# Antibody substitutions at the CUB domain of PAMR1

The surface covered by this antibody Fv lay mostly on loops of the CUB domain of inactive serine protease PAMR1 from Xenopus tropicalis. It offered exposed aromatic rings, a cluster of acidic side chains, and strands where an isoleucine sat among basic residues.

Target sequence: CGEVIQAARGEIMLESYPFNARCEWSIQVAPGYTVELRFGMLSLEFDYMCQYDYLEVRDGDNVDAKILKRFCGNQRPLSLRSTGNSLHLLFQSDGSKNFDGFYVTFEEV

Starting Fv: VH: QVQLVQSGAEVKKPGASVKVSCKASGYTFTSYSIHWVRQAPGQGLEWMGYIDLRKDIIKYNEKFRGKATMTSDTSASTAYMELSSLRSDDTAVYYCARLAFSAYFDDYWGQGTTVTVSS VL: DIVMTQSPSTLSASVGDRVTITCKASQDVEIFLAWYQQKPGKAPKLLISDAEDLASGVPSRFSGSGSGTEFTLTISSLQPDDFATYFCQQSETEPETFGQGTKLEIK

Antibody residues carry H: (heavy chain) or L: (light chain), target residues have no prefix, and numbering is sequential along each chain. All structures were computed, and every outcome came from comparing predicted interfaces, with nothing measured.

Initially, the heavy chain surrounded Phe46 and Tyr48 and reached the acidic Glu45, Asp47 and Asp94. The light chain covered Arg58, Ile67, Lys69 and Arg70, and also met Tyr48. Each variant was built on, and compared with, the running best, which began as the starting Fv.

## Variant 1: H:D52Q

H:D52Q, in CDR-H2, reduced predicted binding and was dropped. H:Asp52 had sat near the like-charged Asp47, while glutamine only grazed Asp47 and Tyr52. Removing a repulsion usually helps, but H:Arg54 also lost its salt bridge to Asp47. The contacts did not settle the cause.

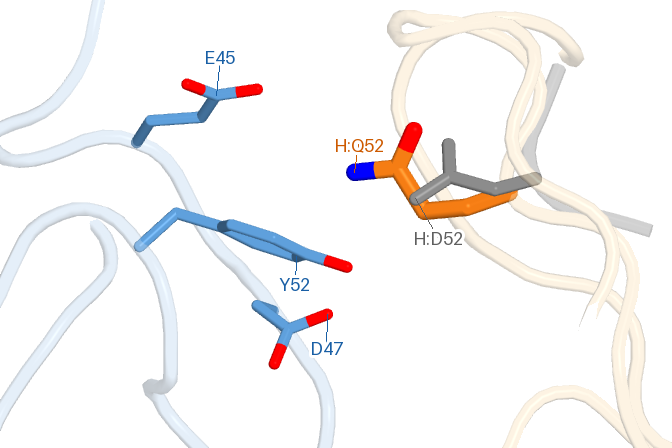
H:D52Q is shown with the old side chain in gray, the new one in orange, and target residues Glu45, Asp47 and Tyr52 in blue. Here and below, any dashes link polar atoms that lie close in one sampled model; some don't hold up in repeat predictions, and the text doesn't count them.

## Variant 2: L:I31Y

With L:I31Y in CDR-L1, the Fv was expected to be a much weaker binder, so isoleucine stayed. L:Ile31 had rested against Ile67, a pairing of two aliphatic side chains. The variant could not be placed reliably on the target, perhaps because the ring was too bulky.

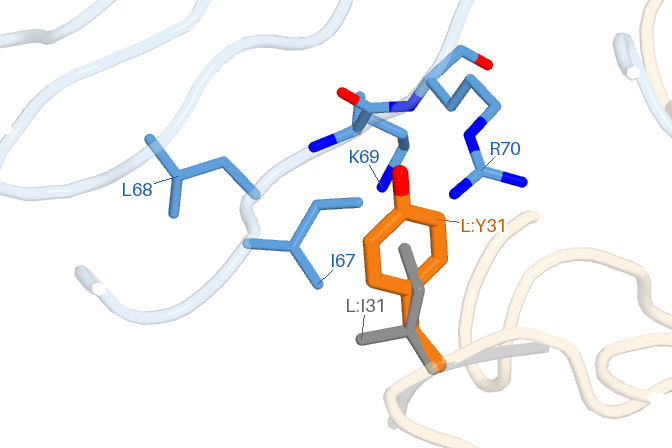
L:I31Y is overlaid on the earlier design's pose beside Ile67, Leu68, Lys69 and Arg70.

## Variant 3: L:I31R

L:I31R sharply reduced predicted binding and was discarded. Again, no dependable arrangement emerged. Arginine would have brought positive charge near Lys69, but the two results together suggested a simpler preference for a compact, nonpolar partner for Ile67.

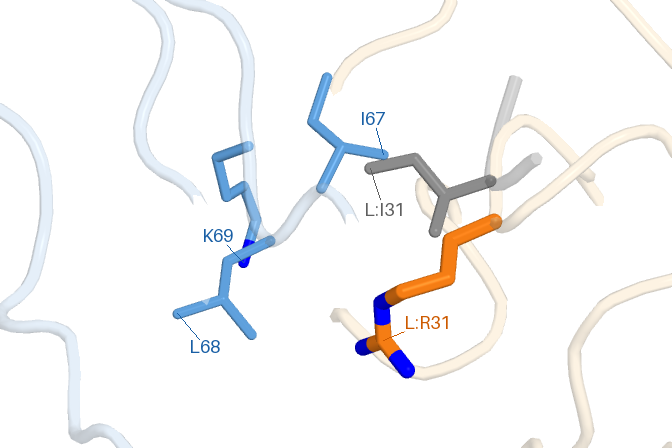
L:I31R appears with Ile67, Leu68 and Lys69.

## Variant 4: H:Y104E

The CDR-H3 substitution H:Y104E was expected to give a weaker binder and was not kept. Tyrosine had lain against Gln75 and Pro77 and hydrogen-bonded to the Leu78 backbone, whereas glutamate retained only Gln75. Elsewhere, L:Asp50 gained a salt bridge to Lys69, but L:Glu94 let go of Tyr48 and Met49. A carboxylate, costly to pull out of water, may have suited this spot poorly.

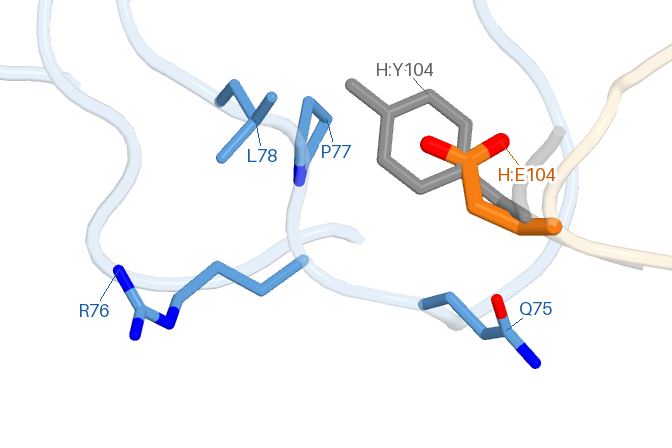
H:Y104E is drawn beside Gln75, Arg76, Pro77 and Leu78.

## Variant 5: H:K55R

Predicted binding improved with H:K55R in CDR-H2, and this variant became the running best. Arginine preserved lysine's salt bridges to Glu45 and Asp94 and its contact with Tyr52, and added a hydrogen bond to Ser96. Its broad guanidinium group probably reached more partners in this acidic patch. H:Arg54 lost its links to Asp47 and the Phe46 backbone, so neither appeared essential.

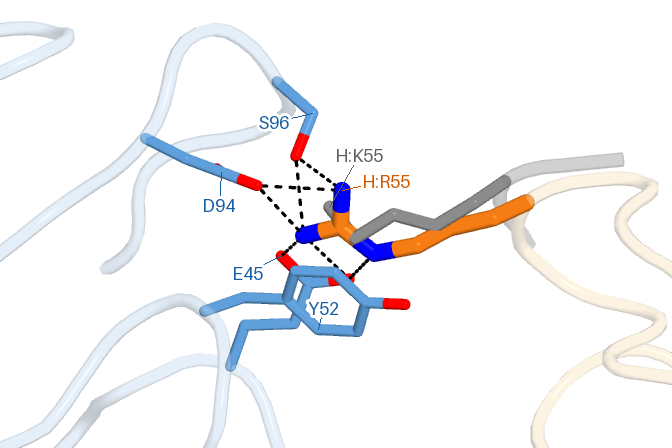
H:K55R is shown among Glu45, Tyr52, Asp94 and Ser96.

## Variant 6: H:R55K, H:A100G, H:Y104F and L:F32K

Combining H:R55K, H:A100G, H:Y104F and L:F32K greatly reduced predicted binding, and none was retained. Beforehand, H:Arg55 had engaged the acidic patch, H:Ala100 Phe46, H:Tyr104 the Gln75 loop, and L:Phe32 both Ile67 and Arg70. The new complex was too uncertain to read. Lysine near Arg70 was a plausible liability, but no single substitution could be blamed.

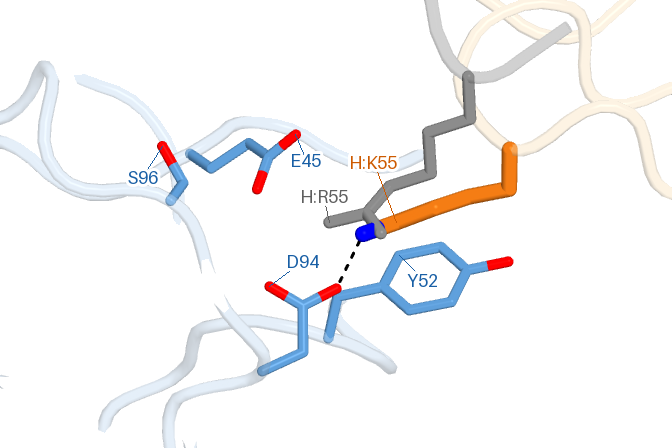
H:R55K appears with Glu45, Tyr52, Asp94 and Ser96.

## Variant 7: H:F101H

H:F101H, in CDR-H3, left predicted binding essentially unchanged, and the running best stood. Both rings leaned on Tyr48, suggesting that the smaller, more polar imidazole could supply a similar flat surface.

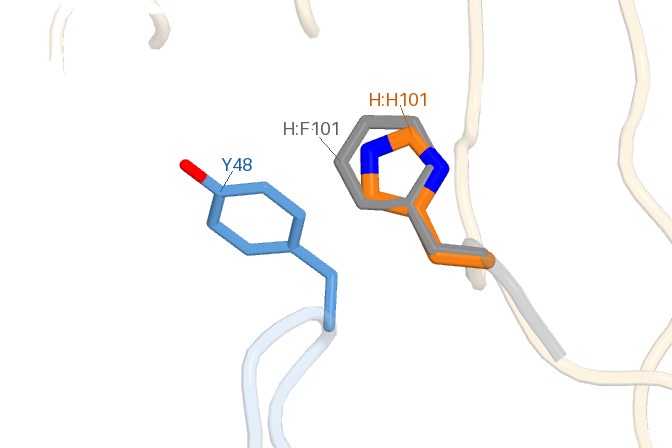
H:F101H is drawn against Tyr48.

## Variant 8: H:R55N, H:A100D, L:I31L and L:S91G

A far weaker binder was expected from H:R55N, H:A100D, L:I31L and L:S91G, so the set was abandoned. No trustworthy complex was obtained. Asparagine could not have kept the salt bridges of H:Arg55, and aspartate put charge where H:Ala100 had met Phe46. L:Ile31 had contacted Ile67 and Lys69, and L:Ser91 had skimmed Met49. Any of the four might have contributed.

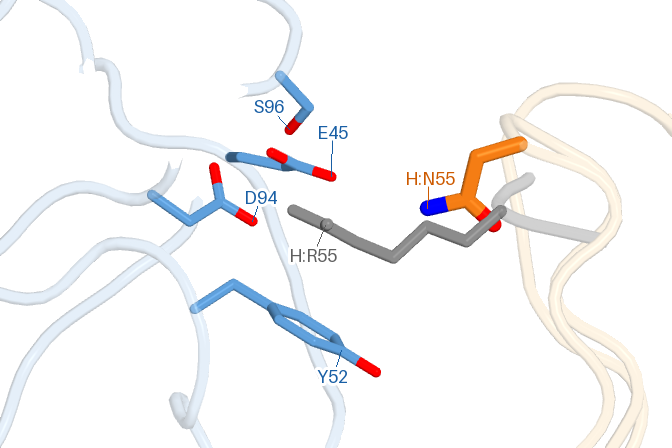
H:R55N is shown near Glu45, Tyr52, Asp94 and Ser96.

## Variant 9: H:I57L, H:Y104Q, H:D107E and L:E96I

The variant carrying H:I57L, H:Y104Q, H:D107E and L:E96I was expected to be a stronger binder, and all four entered the running best. In CDR-L3, L:Ile96 still pressed against Tyr48, though without glutamate's hydrogen bond. H:Gln104 traded tyrosine's firm contacts for glancing ones around the Gln75 loop. H:Leu57, like isoleucine, hardly reached Tyr52, and neither H:Asp107 nor H:Glu107 made lasting contact.

A nonpolar neighbour may have suited Tyr48, and neutral glutamine may have avoided the cost of H:Glu104, but no substitution's contribution was isolated.

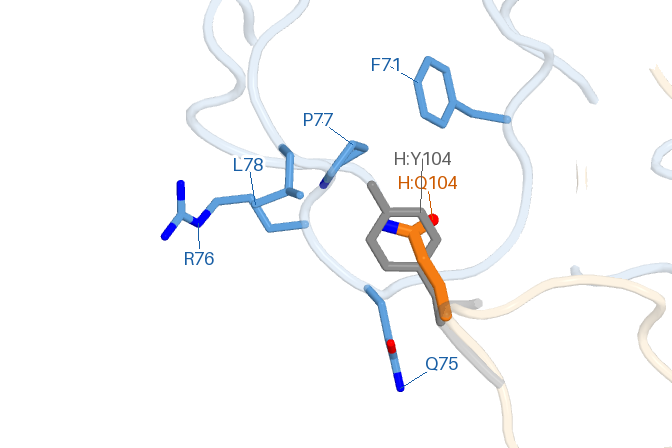
H:Y104Q appears with Phe71, Gln75, Arg76, Pro77 and Leu78.

## Variant 10: H:F101Y, H:F105N, L:S91G and L:I96P

Predicted binding held about level with H:F101Y, H:F105N, L:S91G and L:I96P, which were set aside. H:Tyr101 extended beyond Tyr48 to Met49, Cys50 and Arg70, H:Leu99 settled against Tyr48, and L:Glu94 hydrogen-bonded to Gln51. Meanwhile, H:Asn105 gave up close contact with Phe46 and Gln75, and L:Pro96 withdrew from Tyr48. L:Gly91 remained marginal. Gains and losses may have cancelled.

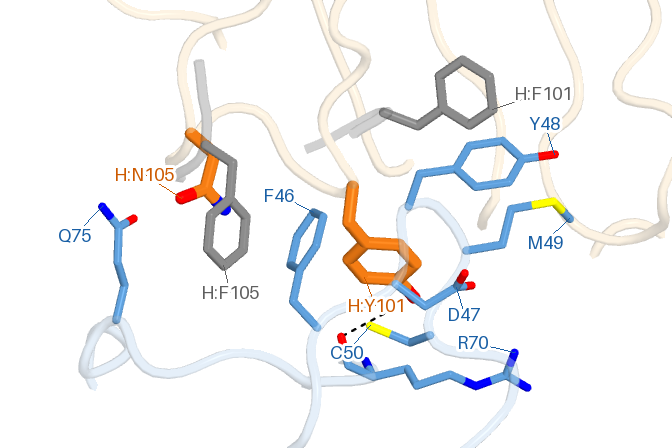
H:F101Y and H:F105N are shown with target residues including Phe46, Tyr48, Met49, Arg70 and Gln75.

## Variant 11: H:F101H

Tried again on the current running best, H:F101H improved predicted binding and was carried forward. Histidine kept phenylalanine's contact with Tyr48, and H:Leu99 now joined it there. The contrast with variant 7 suggested a dependence on the intervening substitutions, possibly L:E96I, which bordered the same tyrosine.

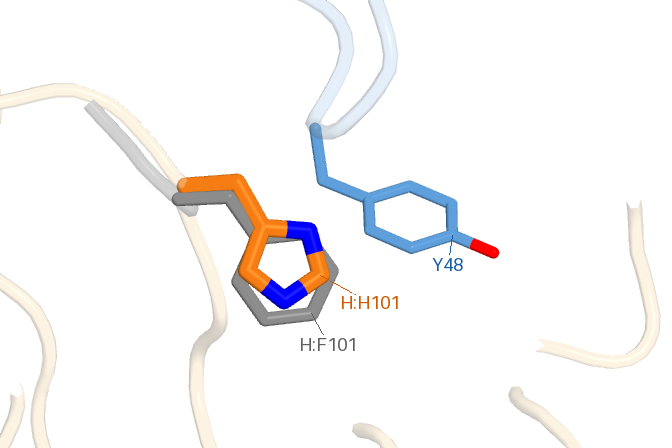
H:F101H appears beside Tyr48.

## Variant 12: H:L99M

H:L99M, in CDR-H3, made little difference to predicted binding, and leucine remained. Methionine merely brushed Phe46 and Tyr48, where leucine had sat snugly against Tyr48. That contact alone was therefore unlikely to explain the preceding gain.

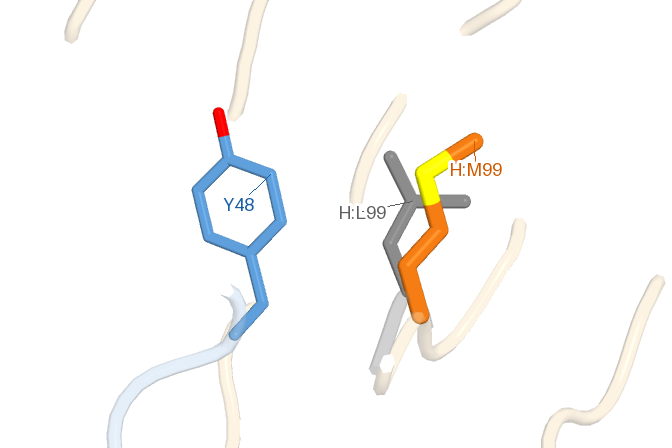
H:L99M is drawn next to Tyr48.

## Variant 13: H:F105D

After H:F105D, also in CDR-H3, predicted binding was about the same, and the running best was retained. Phenylalanine had covered Phe46, Gly73 and Gln75, while aspartate scarcely met the target. H:His101 may have compensated by gaining contacts with Phe46 and Cys50 and a hydrogen bond to the Tyr48 backbone.

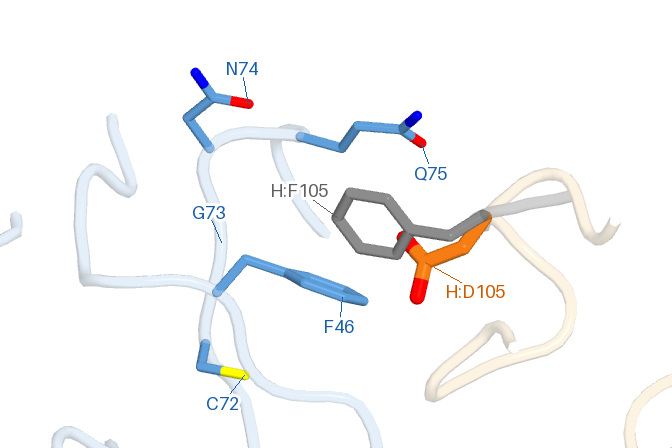
H:F105D is shown with Phe46 and the stretch from Cys72 to Gln75.

## Variant 14: H:K59R

The CDR-H2 substitution H:K59R left predicted binding much as it was and was not adopted. Lysine had just reached Gln51, and arginine added only a faint touch on Tyr52, consistent with a peripheral position.

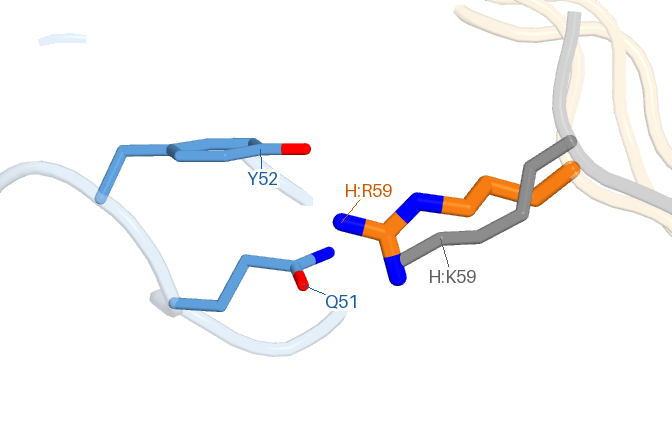
H:K59R appears near Gln51 and Tyr52.

## Variant 15: H:R55Y, L:D53S, L:S91G and L:T93I

Together, H:R55Y, L:D53S, L:S91G and L:T93I were expected to make a much weaker binder and were rejected. They removed the charges that had paired H:Arg55 with Glu45 and Asp94, and L:Asp53 with Lys69, whereas L:Ser91 and L:Thr93 had only grazed Met49. Lost salt bridges were a reasonable explanation, but there was no reliable structure to support it.

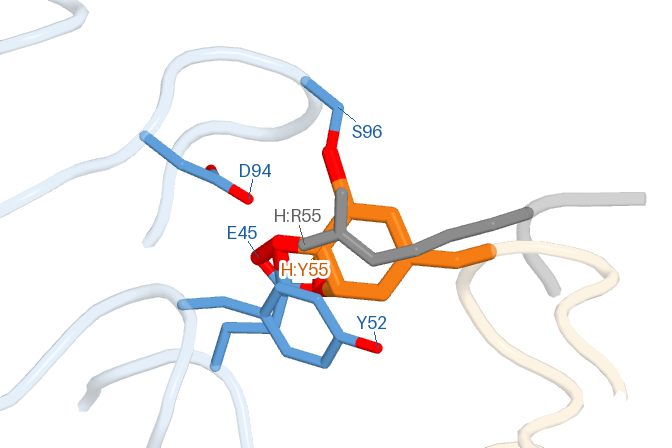
H:R55Y is drawn with Glu45, Tyr52, Asp94 and Ser96.

## The final design

Variant 11 was the best overall and was expected to be a much stronger binder than the starting Fv. It carried H:K55R, H:I57L, H:F101H, H:Y104Q, H:D107E and L:E96I.

Final Fv: VH: QVQLVQSGAEVKKPGASVKVSCKASGYTFTSYSIHWVRQAPGQGLEWMGYIDLRRDLIKYNEKFRGKATMTSDTSASTAYMELSSLRSDDTAVYYCARLAHSAQFDEYWGQGTTVTVSS VL: DIVMTQSPSTLSASVGDRVTITCKASQDVEIFLAWYQQKPGKAPKLLISDAEDLASGVPSRFSGSGSGTEFTLTISSLQPDDFATYFCQQSETEPITFGQGTKLEIK

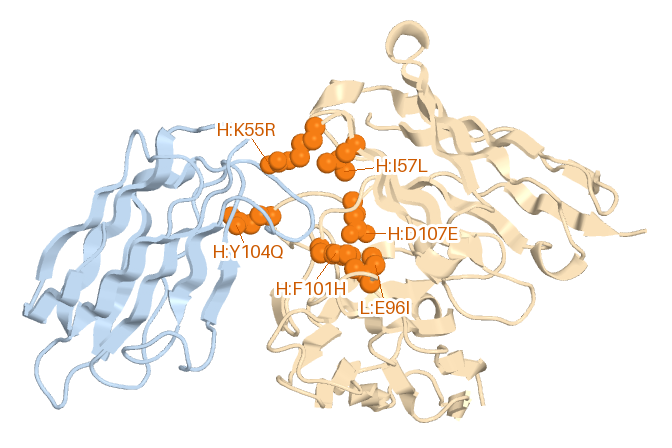
The final complex is shown with the target in pale blue, the binder in pale orange, and side chains that differ from the start as orange spheres.

## What this target wanted

At Glu45 and Asp94, the predictions favored positive charge, supplied by H:Arg54 and H:Arg55. Arginine outperformed lysine at the latter position, although its Ser96 hydrogen bond did not persist. Around Tyr48 they favored rings and nonpolar side chains: H:His35, H:Tyr50, H:Leu99, H:His101 and L:Ile96, with L:Glu94 adding a hydrogen bond. H:Tyr32 and the replaceable H:Phe105 covered Phe46, while neutral H:Gln104 hydrogen-bonded to the Arg76 backbone.

On the strands, the favored arrangement set compact L:Ile31 and aromatic L:Phe32 against Ile67, with acidic L:Glu30 and L:Asp53 pairing with Arg58 and Lys69. The predictions argued against a bulky or positive replacement for L:Ile31, and against H:Y104E and H:D52Q. Less certainly, since the evidence came from combined substitutions, they discouraged removing the charge of H:Arg55 or L:Asp53, or introducing one in place of H:Ala100 or L:Phe32.